Scientist: The binder covers a surface of strands, loops and helix, rich in arginine and lysine, on a DUF1922 domain-containing protein from unclassified Candidatus Bathyarchaeota. It is an antibody Fv, numbered sequentially along each chain.

Target: MGAALSLGRYIVFICPRCGMPRYAREGQKTAKCLYCGFRISLNPLKVRILLRTESSRIAREAVEKYKAKSLPHRKKYFG

Starting Fv: VH: QITLKESGPTLVKPTQTLTLTCTVSGFSLTDDNVHWIRQPPGKALEWLGVIYARDNKRYNAAFMSRLTITKDNSKNQVVLTMNNMDPVDTATYYCARESVTMTGFDYWGQGTLVTVSS VL: DIQMTQSPSSLSASVGDRVTITCKASQDVDDNLAWYQQKPGKAPKLLIYDADSRYTGVPDRFSGSGYGTDFTFTISSLQPEDIATYFCQQHDIAPETFGQGTKLEIK

A model of the two together, with the target as the first chain:
């Protein structure tokens, strides 16, 4: 497999512990949630992906947009 | 205007407890994370720990037994407490912001030099 | 703990030169790497985050690249105000760790 990691693509996804958005390069194994510090497994079967894009700028803009929708946010984990 | 400012004693005797306060402005402690980092004179930066926007904490294992980070969101203050200070702990201590939507420490306090000596 | 090894530890260059500093992580950190500039007596300033993204207001002459363990920081045309120490930092796995720094001087 040439590039098991797709350095040209980004995913925007939701932290399963706190519901806040995060971005990462597609193919990374994990990402740290910048809101609560939870280490998120980036298994496509386990993480809710909201957007895929080749633009890091678009990914960051999407995170800002979803952050605004999420605050103030109750934890998804008891709900 | 985002700012962070460290305050506390600049001289500490060995074995005493250091308490430093980081006072923030221009952002809420419920929105962004605050890290503590120190720099011994002429040496590399050392990460001490973080208190996250969600109030949970992570400490560098090398300091975990004597380090506590707390915060008061309504006072815009993050407090570092480090027990059993030693001359090797002499360093400039910084607090820094990590945005929850971007990586990296984009705003730093000016730092405060803490000297530990008899 | 992830060790960050910078090269070189110091370097001297002329105004207008291209400057390259490397940082090697002891383990794969994906793109969780930042570069900082620190002038004497001052706090570090963020220049590059996500390995290759310029922070707001940072001049175009500063750039970063790399993924995994090998990272490069470049100043395309050195200016007098770029005299400083430059540090890399990984933030993938706690404890977050910094390189030893590269002291950059003008010839």

Colleague: All the structures and binding outcomes here are computational estimates, and none has been measured.

Scientist: What does heavy-chain V100G do?

Colleague: This CDR-H3 valine rests against target L34, Y35 and K67. Predicted binding is improved, making the variant the current lead. Glycine hardly contacts the target, but heavy-chain E98 now meets target L34, and heavy-chain R54 forms a backbone hydrogen bond with target Y35. Removing the side chain may let its neighbours settle closer.

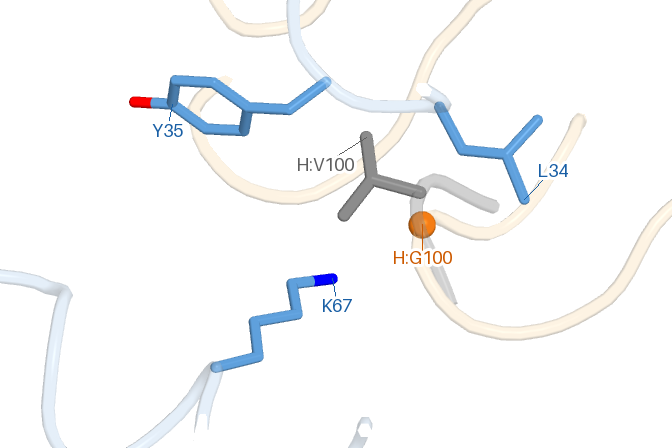
Heavy-chain V100G, with the old side chain gray, the new residue orange, and target L34, Y35 and K67 blue. The close-ups each come from a single predicted structure, whose polar contacts are dashed; only those that persist from model to model count as bonds in the text.

Scientist: And heavy-chain T103L, in the same loop?

Colleague: The threonine grazes target R22, Y23 and L34. Leucine is predicted to weaken binding. It leans on R22 and L34, but light-chain contacts with target Q28 and R39 disappear, so its bulk may shift the Fv.

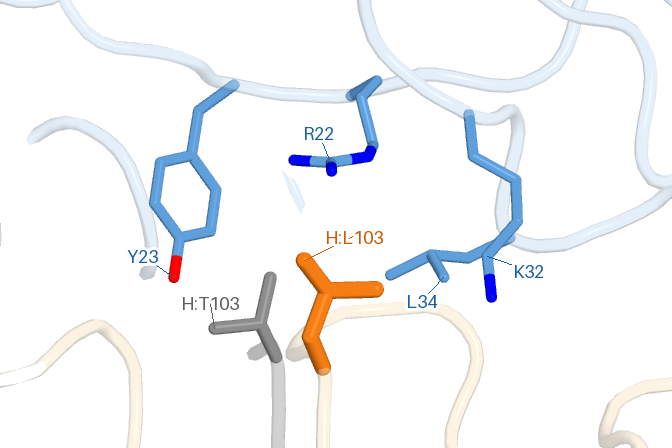
Heavy-chain T103L beside target R22, Y23, K32 and L34.

Scientist: What about light-chain D52Y?

Colleague: This CDR-L2 aspartate forms a salt bridge with target R25. Predicted affinity decreases. Tyrosine lies against the arginine, apparently a poor exchange for the charge pair.

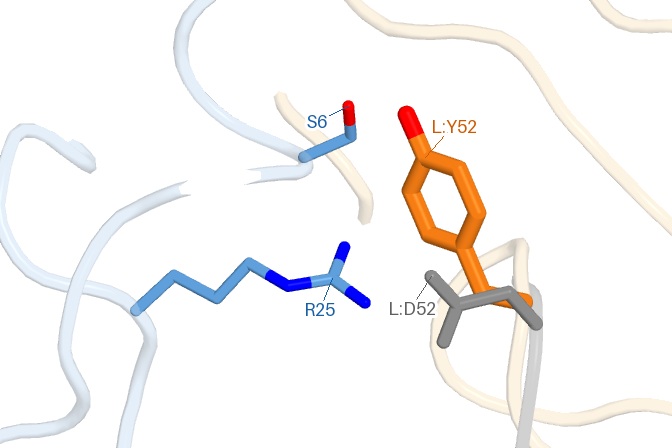
Light-chain D52Y with target S6 and R25.

Scientist: How does heavy-chain Y52W fare?

Colleague: The CDR-H2 tyrosine covers target Y35, C36 and G37. Predicted binding is essentially unchanged, so tyrosine stays. Tryptophan covers the same stretch while light-chain contacts rearrange, suggesting either ring serves.

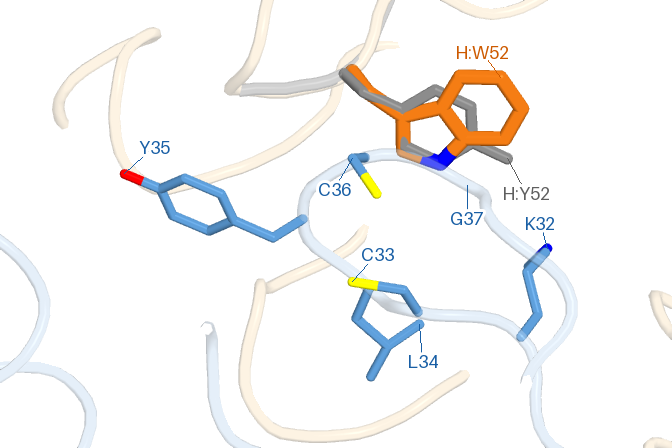
Heavy-chain Y52W along target K32 through G37.

Scientist: Suppose heavy-chain R54Y+G100L comes with light-chain I93Q?

Colleague: In CDR-H2, R54 contacts target Y35 and C36. G100 skims target L34, V63 and K67, and I93 in CDR-L3 meets target R39. The combination is expected to hurt. Tyrosine adds target C18, leucine reaches Y35 and K67, and glutamine keeps R39. Refilling position 100 could be responsible, but the substitutions aren't separated.

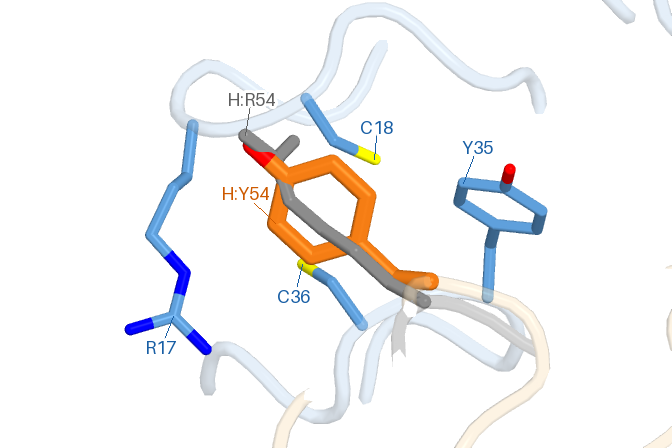
Heavy-chain R54Y near target R17, C18, Y35 and C36.

Scientist: What happens with light-chain D30Y+S53D+D92Y?

Colleague: D30 in CDR-L1 touches target Q28, S53 in CDR-L2 brushes target R60, and D92 in CDR-L3 pairs with target R39. Predicted affinity increases, and this becomes the current lead. Both tyrosines lie against Q28, and Y92 hydrogen-bonds to target T30, keeping a backbone bond to R39 without the salt bridge. D53 pairs with R60. Light-chain N32 gains a bond to Q28, although light-chain D52 loses target R25. Better coverage around Q28 may contribute, but this variant alone cannot assign credit.

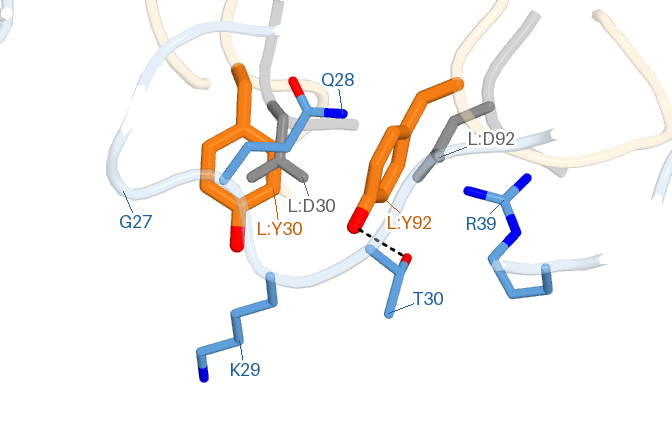
Light-chain D30Y+D92Y around target Q28, K29, T30 and R39.

Scientist: And heavy-chain N33L+T101I with light-chain Y49E?

Colleague: N33 in CDR-H1 hydrogen-bonds to the backbone of target L34, T101 in CDR-H3 bonds to target E64, and framework Y49 rests on target R60. The set is predicted to destabilize the complex greatly. No reliable pose emerges, so the new contacts are unknown. Leucine and isoleucine side chains cannot form hydrogen bonds, which is one possible cause.

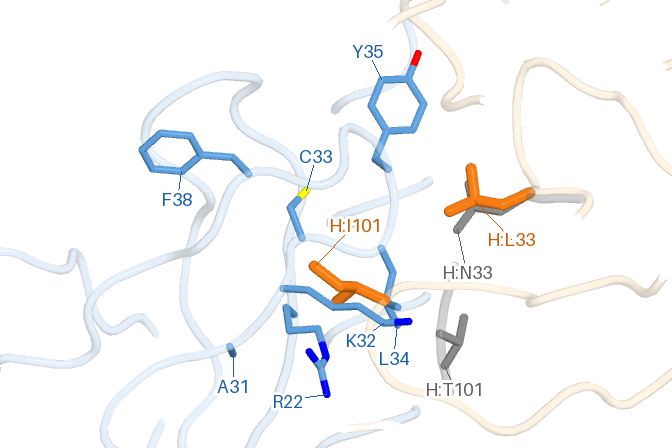
Heavy-chain N33L+T101I laid onto the earlier design's pose, near target R22, K32, L34 and Y35.

Scientist: What does heavy-chain M102I change?

Colleague: This CDR-H3 methionine has only glancing contact with target Y23 and L34. Isoleucine is predicted to strengthen binding and joins the current lead. It sits against target R60, where a stiffer, branched side chain may fit the arginine's hydrocarbon stem.

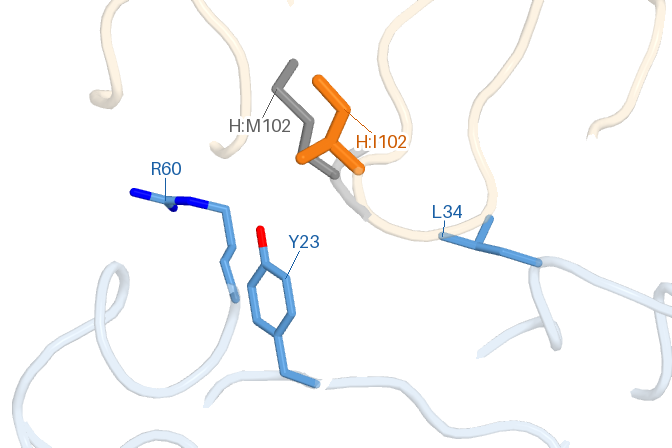
Heavy-chain M102I among target Y23, L34 and R60.

Scientist: How about light-chain Y30D+Y92D+I93D?

Colleague: Both tyrosines contact target Q28, Y92 also bonds to target T30 and R39, and I93 now just grazes R39. Predicted binding is reduced. D93 gains a salt bridge with R39 and D30 still touches Q28, but position 92 loses Q28 and T30, and heavy-chain E98 loses target K32 and L34. The added charge pairing apparently cannot compensate.

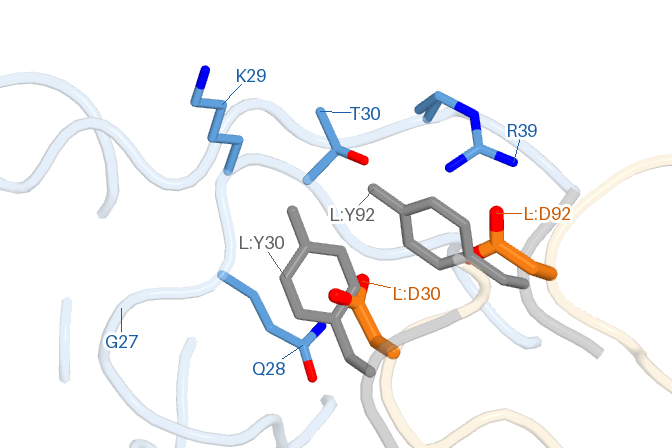
Light-chain Y30D+Y92D around target Q28, K29, T30 and R39.

Scientist: And heavy-chain D31E?

Colleague: This CDR-H1 aspartate lies just within reach of target Y35, L71 and R74. Predicted affinity stays about level, and the substitution isn't kept. Glutamate makes fuller contact with L71, perhaps too peripheral to matter.

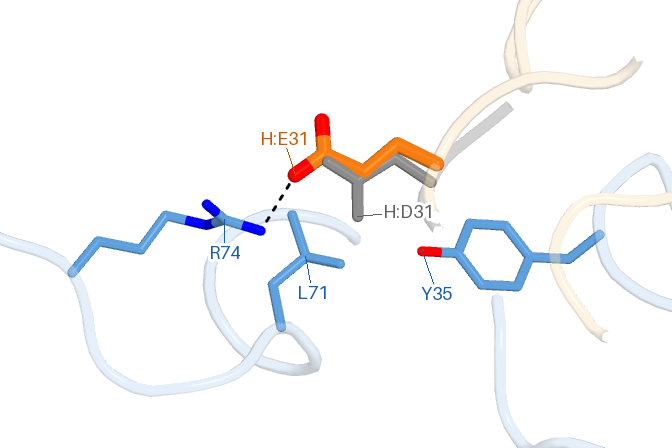
Heavy-chain D31E near target Y35, L71 and R74.

Scientist: What comes of light-chain Y30K?

Colleague: The tyrosine rests on target Q28. Predicted affinity decreases sharply. Lysine still touches Q28, but hydrogen bonds vanish between light-chain N32 and Q28, and between heavy-chain T101 and target K67. A positive charge probably sits badly near target K29.

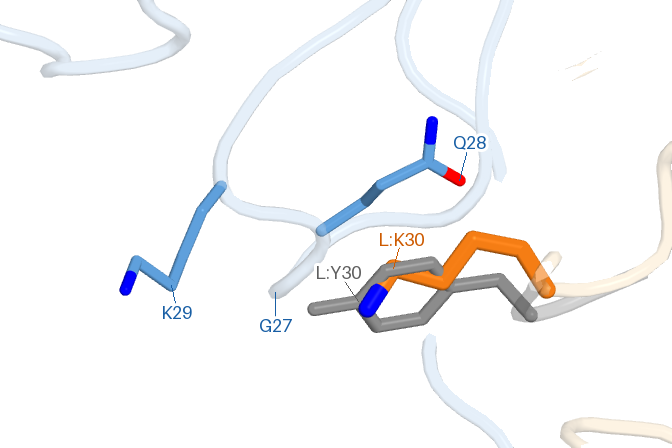
Light-chain Y30K beside target G27, Q28 and K29.

Scientist: What about heavy-chain T103Y?

Colleague: In the current lead, the threonine sits against target L34. Tyrosine is expected to hurt badly. It keeps L34 and hydrogen-bonds to target R22 and the K32 backbone, while heavy-chain T101 loses its bond to target K67. Those contacts hardly explain so large a drop, though crowding would fit both this and leucine.

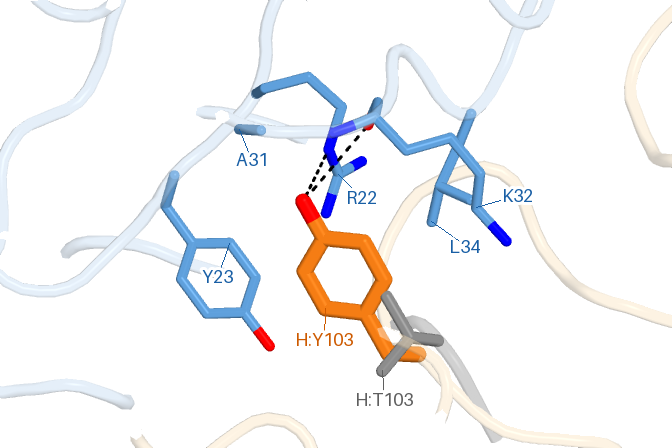
Heavy-chain T103Y with target R22, Y23, K32 and L34.

Scientist: And heavy-chain Y52Q with light-chain D50W+E96Q?

Colleague: Y52 covers target Y35 through G37, D50 in CDR-L2 engages target Y23 and R60, and E96 in CDR-L3 pairs with target K32. The variant is predicted to weaken binding greatly. Q52 loses Y35, W50 merely lies against Y23, and Q96 scarcely reaches K32. Light-chain Y49 and D53 also lose R60. Broken salt bridges are a likely cause, though the missing ring may contribute.

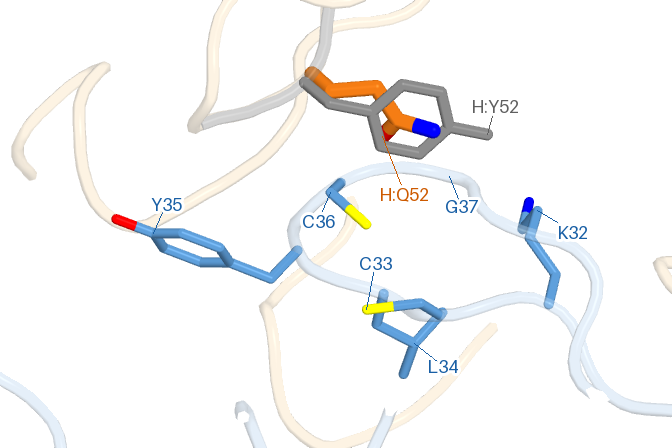
Heavy-chain Y52Q along target K32 through G37.

Scientist: How does light-chain D53A compare?

Colleague: The aspartate hydrogen-bonds to target S56 and pairs with target R60. Predicted binding is about unchanged, so D53 stays. Alanine loses both interactions, suggesting they are dispensable, perhaps because light-chain D50 already pairs with R60.

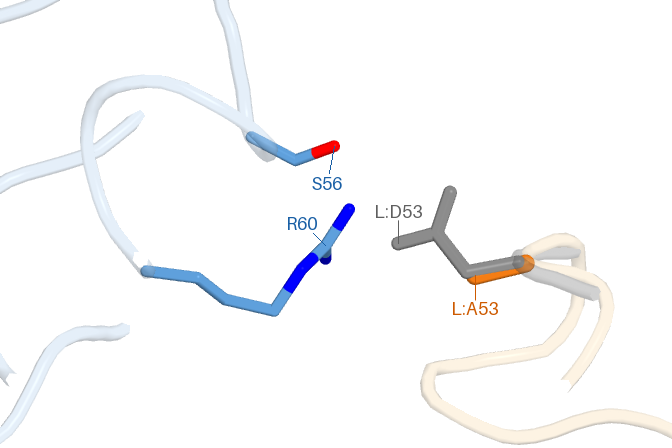
Light-chain D53A beside target S56 and R60.

Scientist: And light-chain Y92D alone?

Colleague: The tyrosine contacts target Q28, T30 and R39. Reverting it is predicted to destabilize the complex. Aspartate regains the R39 salt bridge but gives up Q28 and T30, which appear to be worth more.

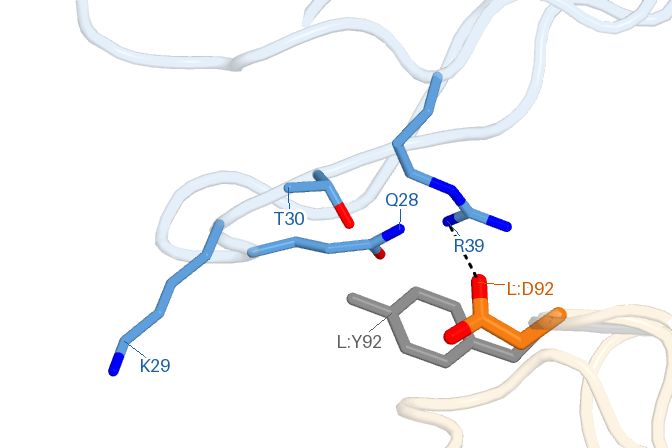
Light-chain Y92D with target Q28, K29, T30 and R39.

Scientist: What does light-chain Y92A do?

Colleague: Starting from those same tyrosine contacts, predicted binding is reduced. Alanine only brushes target K32, and light-chain N32 loses its bond to target Q28, as it does with aspartate. Since a neutral replacement also suffers, the tyrosine itself probably matters.

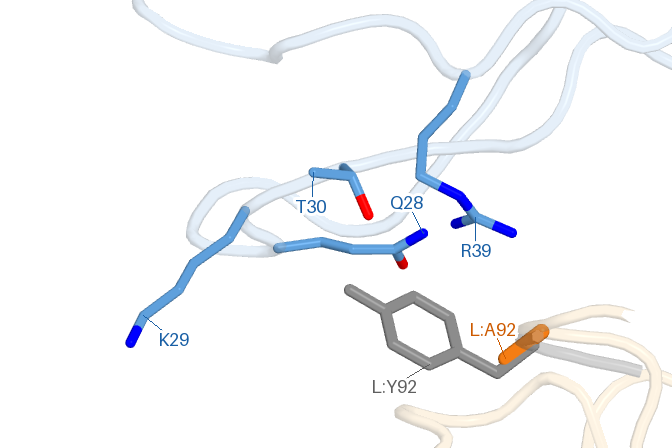
Light-chain Y92A with target Q28, K29, T30 and R39.

Scientist: How about heavy-chain R54Q+G100L with light-chain Y30D?

Colleague: R54 contacts target Y35 and C36, G100 skims target P21, L34, V63 and K67, and Y30 meets target Q28. Predicted affinity decreases steeply. Q54 and D30 keep those partners, while leucine presses against L34, Y35 and K67. Heavy-chain A53, E98 and T101 each lose an interaction with that patch. This again suggests crowding at position 100, without isolating it.

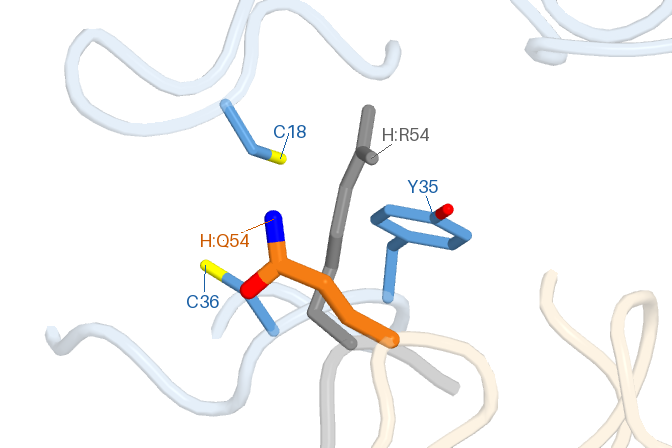
Heavy-chain R54Q near target C18, Y35 and C36.

Scientist: Which design comes out best overall?

Colleague: The one carrying heavy-chain V100G+M102I and light-chain D30Y+S53D+D92Y. Its predicted binding is greatly improved over the start, and its interface is modelled with confidence.

Final Fv: VH: QITLKESGPTLVKPTQTLTLTCTVSGFSLTDDNVHWIRQPPGKALEWLGVIYARDNKRYNAAFMSRLTITKDNSKNQVVLTMNNMDPVDTATYYCARESGTITGFDYWGQGTLVTVSS VL: DIQMTQSPSSLSASVGDRVTITCKASQDVYDNLAWYQQKPGKAPKLLIYDADDRYTGVPDRFSGSGYGTDFTFTISSLQPEDIATYFCQQHYIAPETFGQGTKLEIK

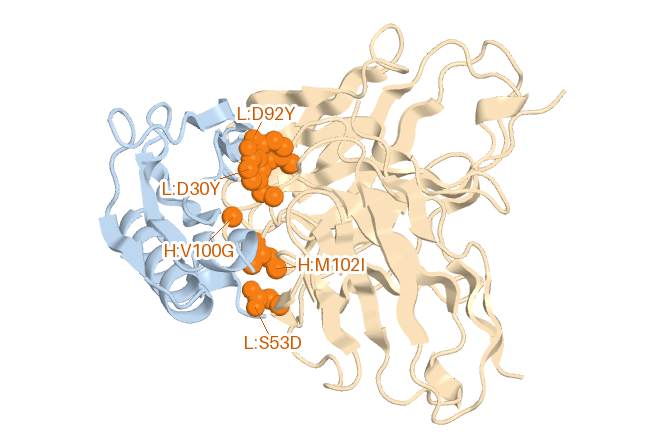
The whole final complex, with the target pale blue, the binder pale orange, and side chains that differ from the start as orange spheres.

Scientist: So what does this target want from a binder?

Colleague: On the light chain, the predictions favor tyrosine at 92, against target Q28 and T30, and less certainly at 30. Acidic light-chain residues meet the target's positive charges: D31 with R25, D50 with R60, and E96 with K32. Light-chain 52 prefers aspartate to tyrosine, while 53 tolerates alanine.

On the heavy chain, they favor glycine at 100, isoleucine at 102 and a small threonine at 103, with either tyrosine or tryptophan at 52. Heavy-chain N33 and T101 supply hydrogen bonds that look worth keeping, although that evidence, like the evidence for light-chain D50 and E96, comes from combined substitutions.

The predictions argue against bulk at heavy-chain 100 and 103, lysine at light-chain 30, and trading light-chain Y92 for a salt bridge, even on so basic a surface.